# Antibody Fv variants against the toluene-4-monooxygenase effector component

The target is the effector component of the toluene-4-monooxygenase system from Ectopseudomonas mendocina.

Target sequence: STLADQALHNNNVGPIIRAGDLVEPVIETAEIDNPGKEITVEDRRAYVRIAAEGELILTRKTLEEQLGRPFNMQELEINLASFAGQIQADEDQIRFYFDKTM

Starting Fv, with heavy (HC) and light (LC) chains each numbered sequentially: VH: QVQLQQSGPRLVRPSQTLSLTCAISGDSSSGNANSWSWIRQSPSRGLEWLGRTFSGFPGNNDYAVSVKSRITVNPDTSRNQFTLQLNSVTPEDTALYYCARRGNEEPNLPDDVFAYWGQGTLVTVSS VL: QSALTQPASVSGSPGQSITISCTGTSSDVGYDPLVNWYQQHPDKAPKVLLYEDSNRPSGVSSRFSGSKSGNTASLTISGLQAEDQADYHCSSLDSNALAVFGGGTKLTVL

Folding the sequences together gives this model.
């Protein structure tokens, strides 16, 4: 149906992370920082797409907990191969979103 | 109604630096992080992505392996522009050069999908 | 870096359906990219037709459809029209997560 087809043109947003040591901590952080949301993970070998509907937040605090070390959000930014949606970022978090209004 | 307007020289001598500028206008979502790329086109190689910068993440640049040692892409946010510098050019660098930006307004396109393109600049490298 | 192989040319008559292929030519081990498609008319910049294998942006005709099987993505144009005569390019991310384009396919409408 047309309604089901429109739902497949989804609002999934999130980072595309280069393969490496950040992938698993980012996935875990996405799950913790976005309670009640389904986090999808698409492993494309050289990179991994991590996404949620509408909004996905990654906080520095949770990333540090998952990595077991201090973490600078710029380290995440350097490891972004790509992303879906729009980004708001500061020293404490990065937010991926799809903004229908402004 | 985002528009990308390119400028720069069309003739460059071998061993010199090719420099192009891409100016952005009509972007009602300016200020959001975006991916800005340079892509060139030649009959022998078709379309060839050269490199990119993120306007919101200074220092997060990627470059194609084939040009990585010679290329720099720099944002100039104060002028709503970004630039390409390609050093030590040879006749093999003769091509139609495009700047490009992903679309993230409507539709919400992924970063690796180039929704907006400049008009193209044919650069000839010859002695 | 991986290359995407496209046929150099394809032709069809108005009303027919045609398919353009885009095949990964480098090692596929550890590599499974999503494929995007662009249409380019003479003297114009490319325009997005499809993204992530099969998704159509707003304003792209449903005559354009995409699929992928193994290493090969396919663009299908149904109900071929004269204005479909153009160059068609596929693209994806390579094994280093860097953008790469196929060699392009010239479609001639007879």
């Amino acid at each position: 149906s047309t309604l089901a087809d429109q739902a497949l043109h989804n609002n999934n947003v999130g980072p595309i992370i280069r393969a490496g040591d950040l992938v698993e901590p980012v996935i875990e952080t996405a799950e913790i920082d976005n309670p009640g949301k389904e986090i999808t993970v698409e492993d494309r070998r050289a990179y991994v797409r991590i996404a949620a509907e509408g909004e996905l937040i990654l906080t520095r605090k949770t990333l540090e907990e998952q990595l077991g070390r201090p973490f600078n959000m710029q380290e995440l930014e350097i490891n972004l191969a790509s992303f879906a949606g729009q980004i708001q970022a500061d020293e404490d978090q990065i937010r991926f979103y799809f903004d229908k209004t402004m | 109604q985002v528009q990308l307007q390119q400028s720069g020289p069309r003739l460059v001598r071998p061993s010199q630096t090719l420099s192009l500028t891409c100016a952005i206008s009509g972007d009602s979502s300016s200020g959001n992080a975006n991916s800005w790329s340079w892509i060139r086109q030649s009959p022998s190689r078709g379309l060839e992505w050269l490199g990119r910068t993120f306007s919101g993440f200074p220092g997060n640049n990627d470059y194609a392996v084939s040009v990585k040692s010679r290329i720099t892409v720099n944002p100039d946010t104060s002028r709503n522009q970004f630039t390409l510098q390609l050093n030590s050019v040879t006749p093999e660098d003769t091509a139609l050069y495009y700047c490009a930006r992903r679309g993230n307004e409507e539709p919400n396109l992924p970063d690796d999908v180039f929704a907006y393109w400049g008009q193209g600049t044919l650069v000839t490298v010859s002695s | 870096q991986s290359a995407l192989t496209q046929p150099a040319s394809v032709s069809g008559s108005p009303g027919q359906s045609i398919t353009i292929s885009c095949t990964g030519t480098s090692s596929d081990v550890g590599y499974d990219p999503l494929v995007n498609w662009y249409q380019q008319h003479p003297d114009k910049a490319p325009k997005v037709l499809l993204y992530e294998d099969s998704n159509r942006p707003s304003g792209v005709s449903s005559r354009f459809s995409g699929s992928k099987s193994g290493n090969t993505a396919s663009l299908t144009i149904s109900g071929l029209q004269a204005e479909d005569q153009a160059d068609y390019h596929c693209s994806s991310l390579d094994s280093n997560a860097l953008a790469v384009f196929g060699g392009g396919t010239k479609l001639t409408v007879l």

All structures here are computed, so every effect on binding is a prediction rather than a measurement.

1. What does HC F54E/R102G with LC D32V/L34E do to the starting design? Prediction: Predicted affinity falls sharply, and no reliable binding arrangement emerges. Originally, HC Phe54 and Arg102 rest against target Phe83, LC Asp32 forms a salt bridge with target Arg44, and LC Leu34 lies against target Arg44 and Arg49. Removing nonpolar packing and a charge pair together may be too costly, but no single mutation can be blamed.

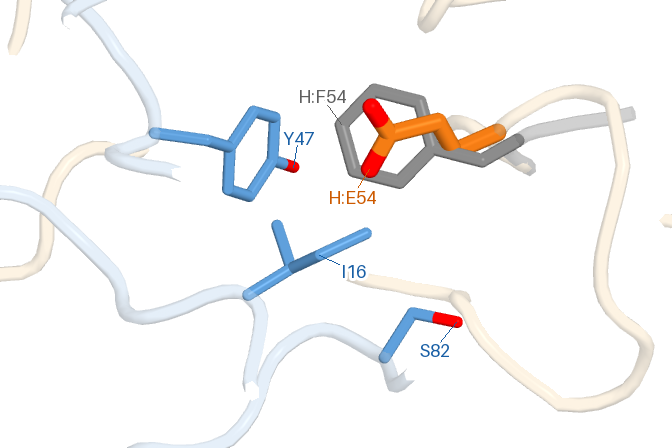
HC F54E near target Ile16, Tyr47 and Ser82, with the old binder laid onto the new pose, the old side chain gray, the new one orange and target residues blue. In every panel, a dashed line is a polar contact in that particular model; the text follows the consensus of the predictions, so the two can differ.

2. How does HC D112H fare alone? Prediction: It is about level with the start by the score and is not kept. HC Asp112 only grazes target Ser82, and histidine is similarly marginal beside target Ser82 and Arg49, suggesting that the negative charge contributes little here.

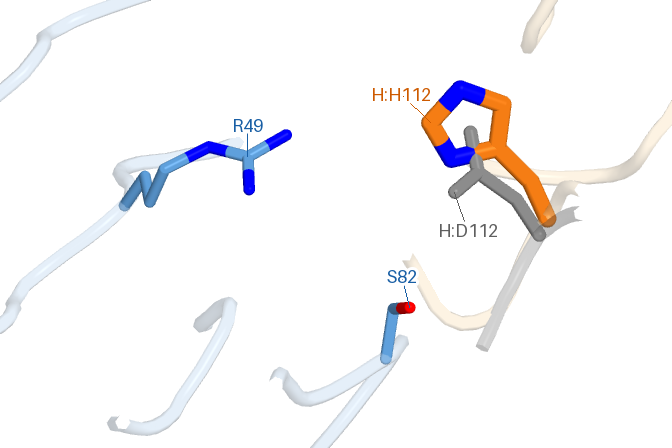
HC D112H beside target Arg49 and Ser82.

3. What follows from HC N108G? Prediction: Predicted affinity hardly moves, so the start remains the current lead. HC Asn108 hydrogen-bonds to the backbone of target Gly85 and leans on target Phe98. In a shifted pose, glycine instead pairs backbone to backbone with target Asn10, while HC Arg102 loses its hold on target Phe83 and Gly85. The gains and losses appear to cancel.

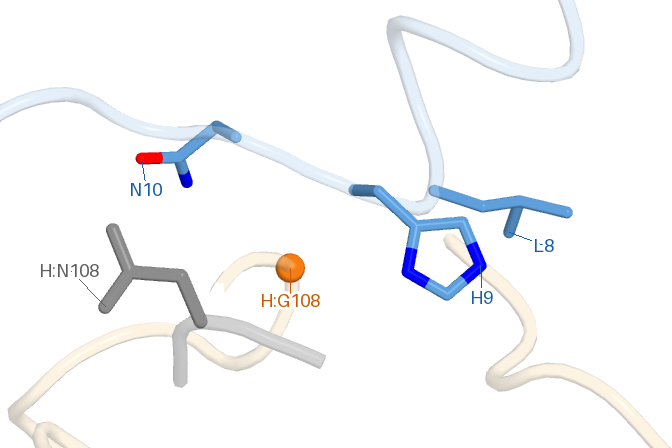
HC N108G near target Leu8, His9 and Asn10, with the old binder laid onto the new pose.

4. How does HC N108L with LC G30Q/P33F/E52W compare? Prediction: The variant roughly ties by the score and is set aside. HC Leu108 sits against target Gly85 and Gln86 without asparagine's hydrogen bond. LC Trp52 trades a salt bridge to target Arg49 for packing against target Ile16, Arg49 and Ala84, possibly an even exchange. The other two positions stay peripheral.

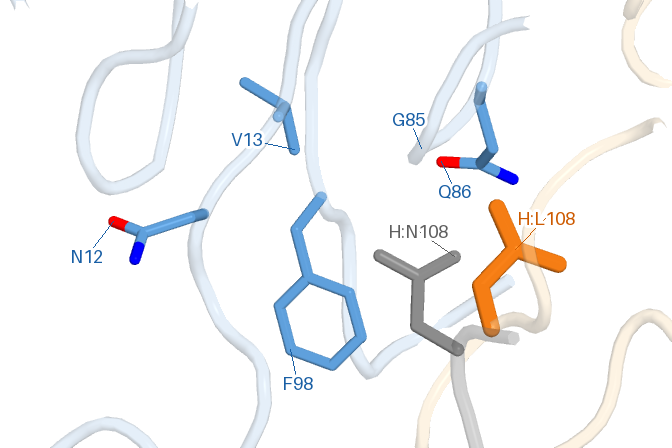
HC N108L with target Gly85, Gln86 and Phe98.

5. What happens with HC F57H/P110M and LC D32W/E52Y? Prediction: Predicted affinity probably falls, and the current lead stands. HC His57 gains a hydrogen bond to target Glu77 but gives up phenylalanine's nonpolar contacts with target Leu80 and Ile87. The LC mutations remove salt bridges to target Arg44 and Arg49. The pose moves, and new packing by HC Met110 against target Ile16 and Ser82 seems insufficient compensation.

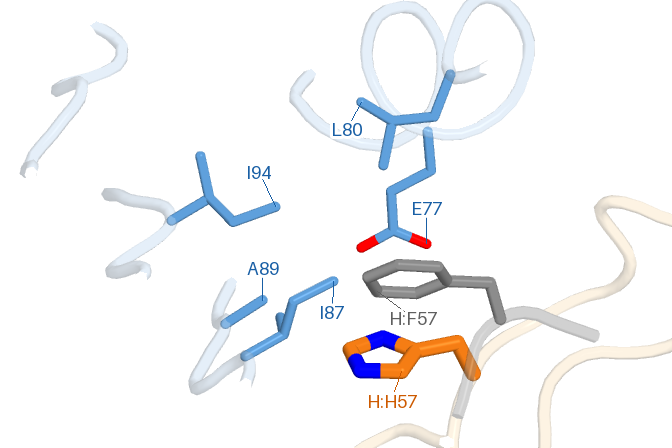
HC F57H among target Glu77, Leu80, Ile87 and Ala89.

6. What is the effect of HC N108G/L109M? Prediction: Predicted affinity rises greatly, making this the current lead. HC Gly108 exchanges the contacts with target Gly85 and Phe98 for backbone hydrogen bonds to target Asn10 and Arg49, and HC Pro107 takes over the former partners. HC Met109 only brushes target Phe83, Ala84 and Gly85, where leucine had no stable contact. Since HC N108G alone is neutral, methionine makes the difference in this pairing, perhaps by settling a CDR-H3 shape that glycine permits.

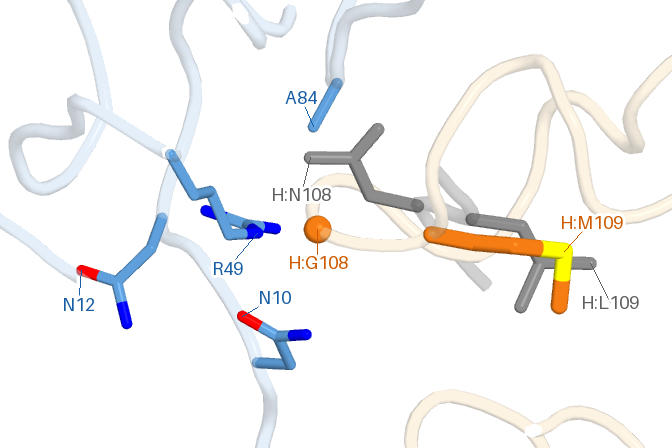
HC N108G/L109M near target Asn10, Arg49 and Ala84, with the old binder laid onto the new pose.

7. Where does HC P58N/M109Y/P110L/D112H land? Prediction: It is inferior by the score and is dropped. In the current lead, HC Asp112 hydrogen-bonds to target Ser82, which histidine scarcely reaches in the altered pose. HC Asn58 adds a bond to target Glu77, HC Leu110 adds contact with target Ala84, and HC Tyr109 stays marginal. Changing three CDR-H3 residues may disturb the loop's fit.

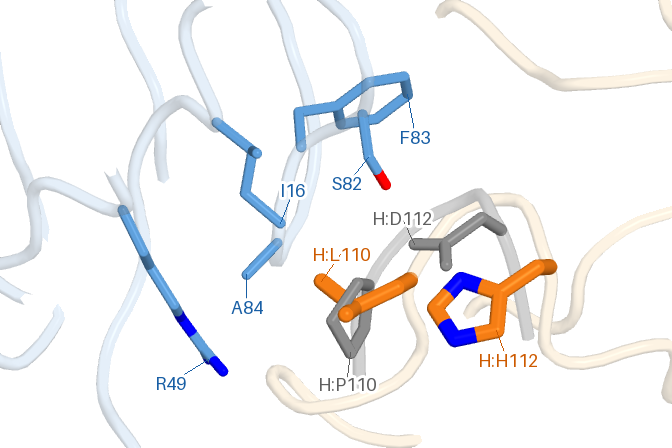
HC P110L/D112H with target Ile16, Ser82 and Ala84.

8. What comes of HC A33V/E105R/D111S with LC P33Q? Prediction: The variant is superior by the score and becomes the current lead. HC Ser111 keeps aspartate's backbone bonds and adds side-chain hydrogen bonds to target Ser82 and the Phe83 backbone, so a small hydroxyl seems to suit this strand. HC Val33 retains alanine's contact with target Ile87 and also reaches target Phe83. HC Arg105 and LC Gln33 make little or no contact, though no mutation's share is isolated.

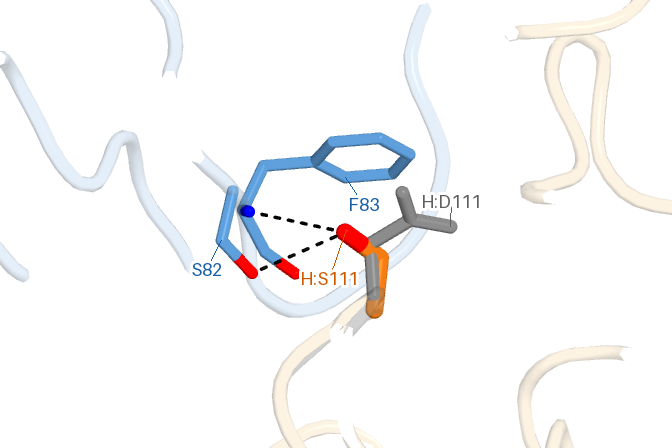
HC D111S beside target Ser82 and Phe83.

9. How does the design respond to HC N32S/N34Y with LC Y31D/Q33M? Prediction: Predicted affinity falls, and nothing carries forward. HC Ser32 swaps a hydrogen bond to target Tyr97 for bonds to the backbone of target Ile87, while HC Pro107 loses contact with target Asn11. The other mutated residues hardly meet the target, and the contacts do not clearly explain the decline.

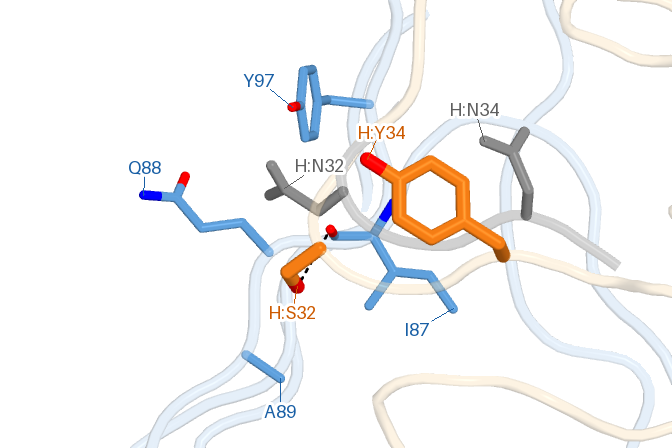
HC N32S/N34Y near target Ile87 and Tyr97.

10. What does HC S29L/G56L do? Prediction: It is far inferior by the score and is discarded. Neither original residue has a lasting target contact, and HC Leu56 merely skims target Ile87. Yet the pose changes, breaking bonds from HC Arg102 and Pro107 to target Gly85 and from HC Gly108 to target Arg49. The harm looks indirect and may depend on the surrounding sequence.

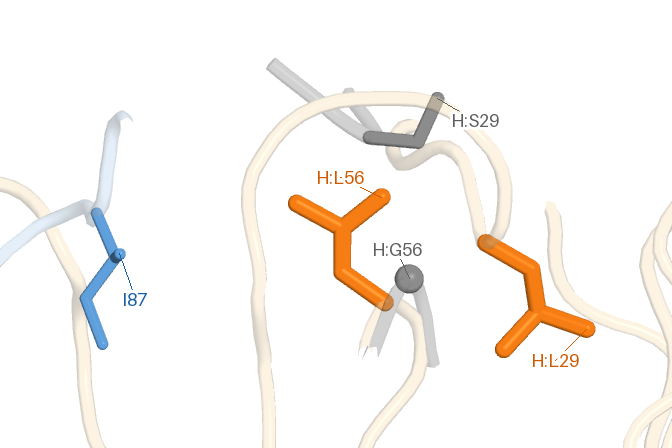
HC S29L/G56L with target Ile87.

11. What results from HC N32V/R52I/E106L with LC Q33M? Prediction: Predicted affinity falls steeply, leaving the current lead in place. HC Ile52 removes a positive charge near target Arg18, LC Met33 settles against target Tyr47, and HC Leu106 stays out of contact. However, HC Val32 loses the bond to target Tyr97, and the repositioned binder loses contacts from HC Val33 to target Phe83 and HC Arg102 to target Gly85. These losses may outweigh any relief of repulsion.

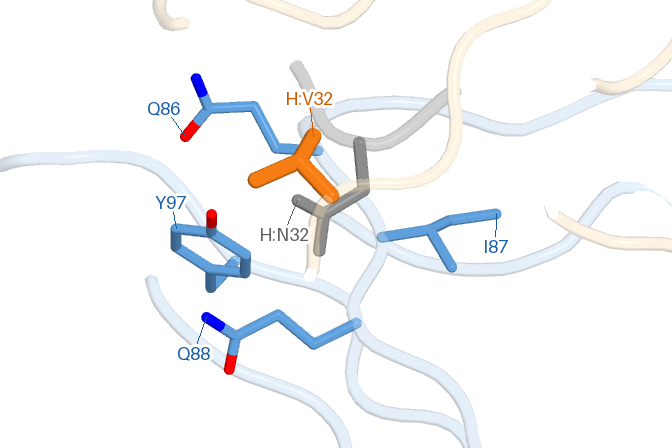
HC N32V near target Gln86, Ile87 and Tyr97.

12. How does HC N32S/F54Y/R102G/D112T perform? Prediction: By the score it is far inferior, so it is not adopted. HC Gly102 forfeits arginine's contacts with target Phe83 and Gly85, HC Tyr54 keeps target Phe83 but loses Leu80, and HC Thr112 lacks aspartate's side-chain bond to target Ser82. HC Ser32 again turns from target Tyr97 to Ile87. HC Pro107 also loses its bond to target Gly85, suggesting cumulative loosening of CDR-H3.

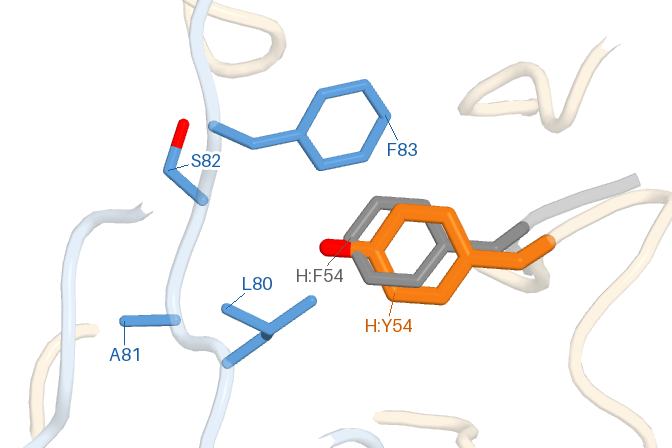
HC F54Y beside target Leu80, Ala81, Ser82 and Phe83.

13. What about HC F57Y/P107K/P110Q/D112T? Prediction: There is a large fall in predicted affinity, and the current lead stays. HC Lys107 abandons proline's contacts with target Asn11, Gly85 and Phe98 for target Leu8. HC Gln110 and Thr112 retain only faint contact with target Ile16 and Ser82, and HC Tyr57 leaves target Leu80 as the pose moves. Losing both rigid prolines plausibly unsettles the loop.

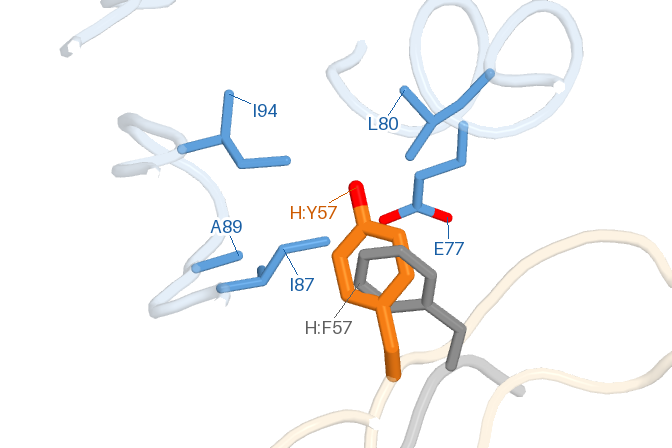
HC F57Y among target Glu77, Leu80, Ile87, Ala89 and Ile94.

14. What is the outcome of HC S35A? Prediction: Predicted affinity rises slightly, and the variant becomes the current lead. Neither serine nor alanine holds a target contact. Elsewhere, HC Asn32 trades its bond to target Tyr97 for packing against target Gln86, and LC Glu52 gains packing against target Arg49. A subtle adjustment of CDR-H1 is possible, but direct contacts offer no explanation.

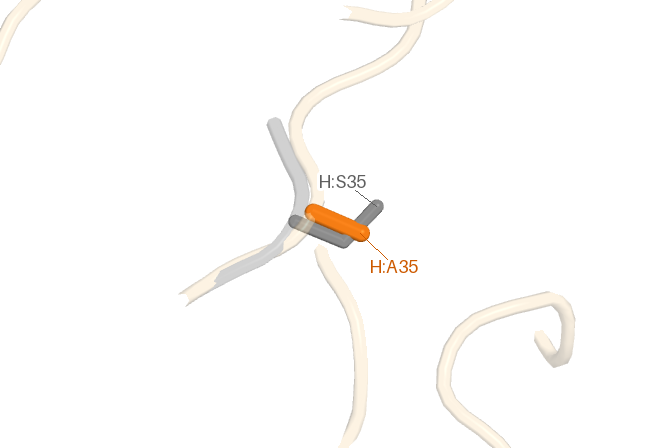
HC S35A, with no target residue close enough to draw.

15. Where does HC F57L/P58S/R102G with LC Y31D stand? Prediction: It is about even by the score and is not retained. HC Leu57 keeps target Glu77 but loses Leu80 and Ile87, while HC Ser58 and LC Asp31 make little or no contact. HC Gly102 loses target Phe83 and Gly85, but HC Asn104 picks up a bond to that glycine's backbone, which may cushion the loss.

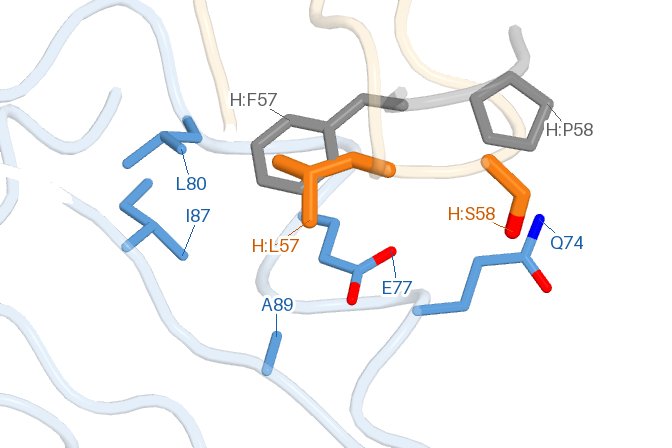
HC F57L/P58S near target Gln74, Glu77, Leu80 and Ile87.

16. What does HC S29L/W36L/G56L/D112H bring? Prediction: The variant is slightly superior by the score and takes over as the current lead. HC His112 preserves aspartate's hydrogen bonds and packing with target Ser82. The leucines, like the residues they replace, have no persistent target contact, so the gain is unexplained. HC S29L/G56L, costly in variant 10, is tolerated alongside HC S35A/W36L/D112H.

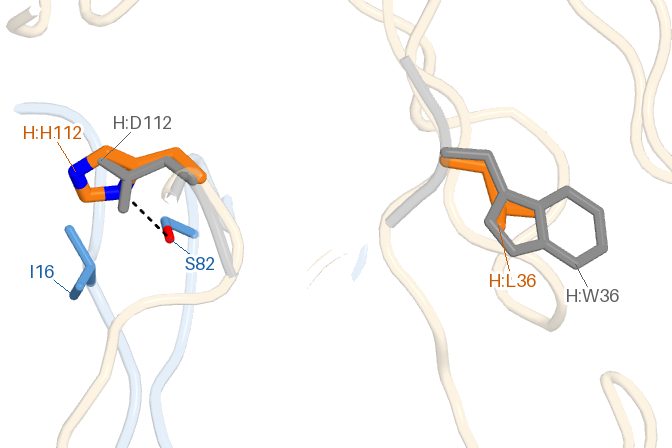
HC W36L/D112H with target Ile16 and Ser82.

17. How does HC F54Y/M109F with LC D32E/Q33E turn out? Prediction: Predicted affinity falls, and the current lead is unchanged. HC Tyr54 adds hydrogen bonds to the backbone of target Leu80 and Ala81, and LC Glu33 bonds to target Tyr47. Against that, LC Glu32 loses aspartate's salt bridge, by now with target Arg45. HC Phe109 remains marginal, but neighboring HC Pro110 leaves target Ile16. The new bonds apparently do not cover these losses.

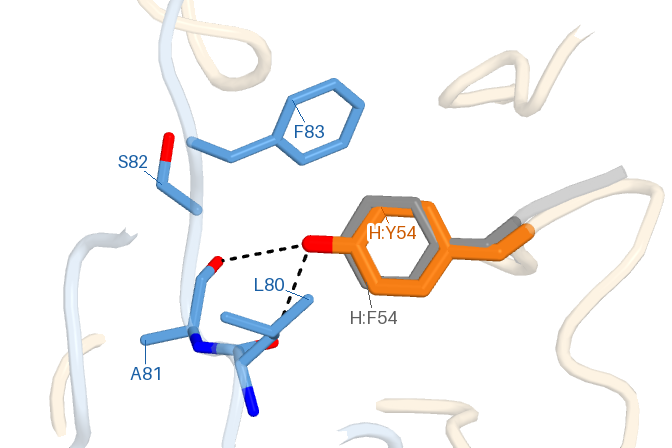
HC F54Y with target Leu80, Ala81 and Phe83.

The best design overall is variant 16, far superior to the start by the score and with a confidently modelled interface. It carries HC S29L/A33V/S35A/W36L/G56L/E105R/N108G/L109M/D111S/D112H and LC P33Q.

Final sequence: VH: QVQLQQSGPRLVRPSQTLSLTCAISGDSLSGNVNALSWIRQSPSRGLEWLGRTFSLFPGNNDYAVSVKSRITVNPDTSRNQFTLQLNSVTPEDTALYYCARRGNREPGMPSHVFAYWGQGTLVTVSS VL: QSALTQPASVSGSPGQSITISCTGTSSDVGYDQLVNWYQQHPDKAPKVLLYEDSNRPSGVSSRFSGSKSGNTASLTISGLQAEDQADYHCSSLDSNALAVFGGGTKLTVL

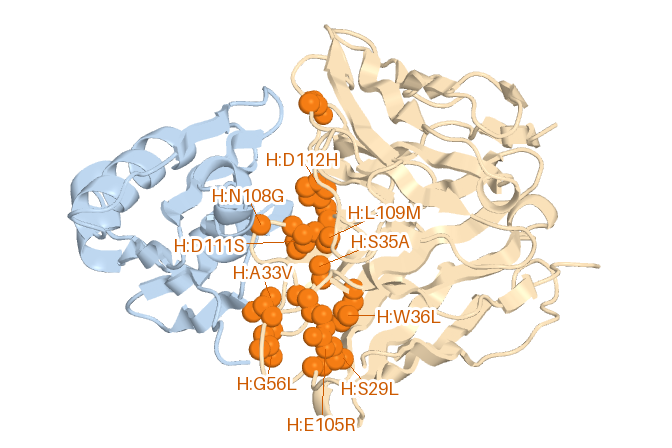
The final complex, with the target pale blue, the binder pale orange and side chains that differ from the start as orange spheres.

The predictions favor a CDR-H3 that hydrogen-bonds along target Ser82 to Gly85 and reaches target Asn10 and Arg49. The largest gain comes from pairing HC Gly108 with Met109, flanked by HC Pro107 against target Phe98 and HC Pro110 against target Ile16. A small hydroxyl at HC position 111 appears suitable, and either aspartate or histidine at HC position 112 can engage target Ser82.

Around this loop, the favored designs place nonpolar HC Val33, Phe54 and Phe57 over target Leu80, Phe83 and Ile87, with HC Arg102 spanning target Phe83 and Gly85 and HC Asn60 bonding to the backbone around target Glu77. Acidic side chains meet the target's arginines: HC Asp62 with Arg18, LC Asp32 with Arg45, and LC Glu52 with Arg49.

The predictions argue against replacing the CDR-H3 prolines, HC Asn32, HC Phe54 or LC Asp32, and against aromatics at HC position 109, although all this evidence comes from combined mutations. HC R102G is risky but tolerated in one combination. Extra hydrogen bonds alone do not ensure higher predicted affinity, and residues with little target contact can help or harm depending on the rest of the sequence.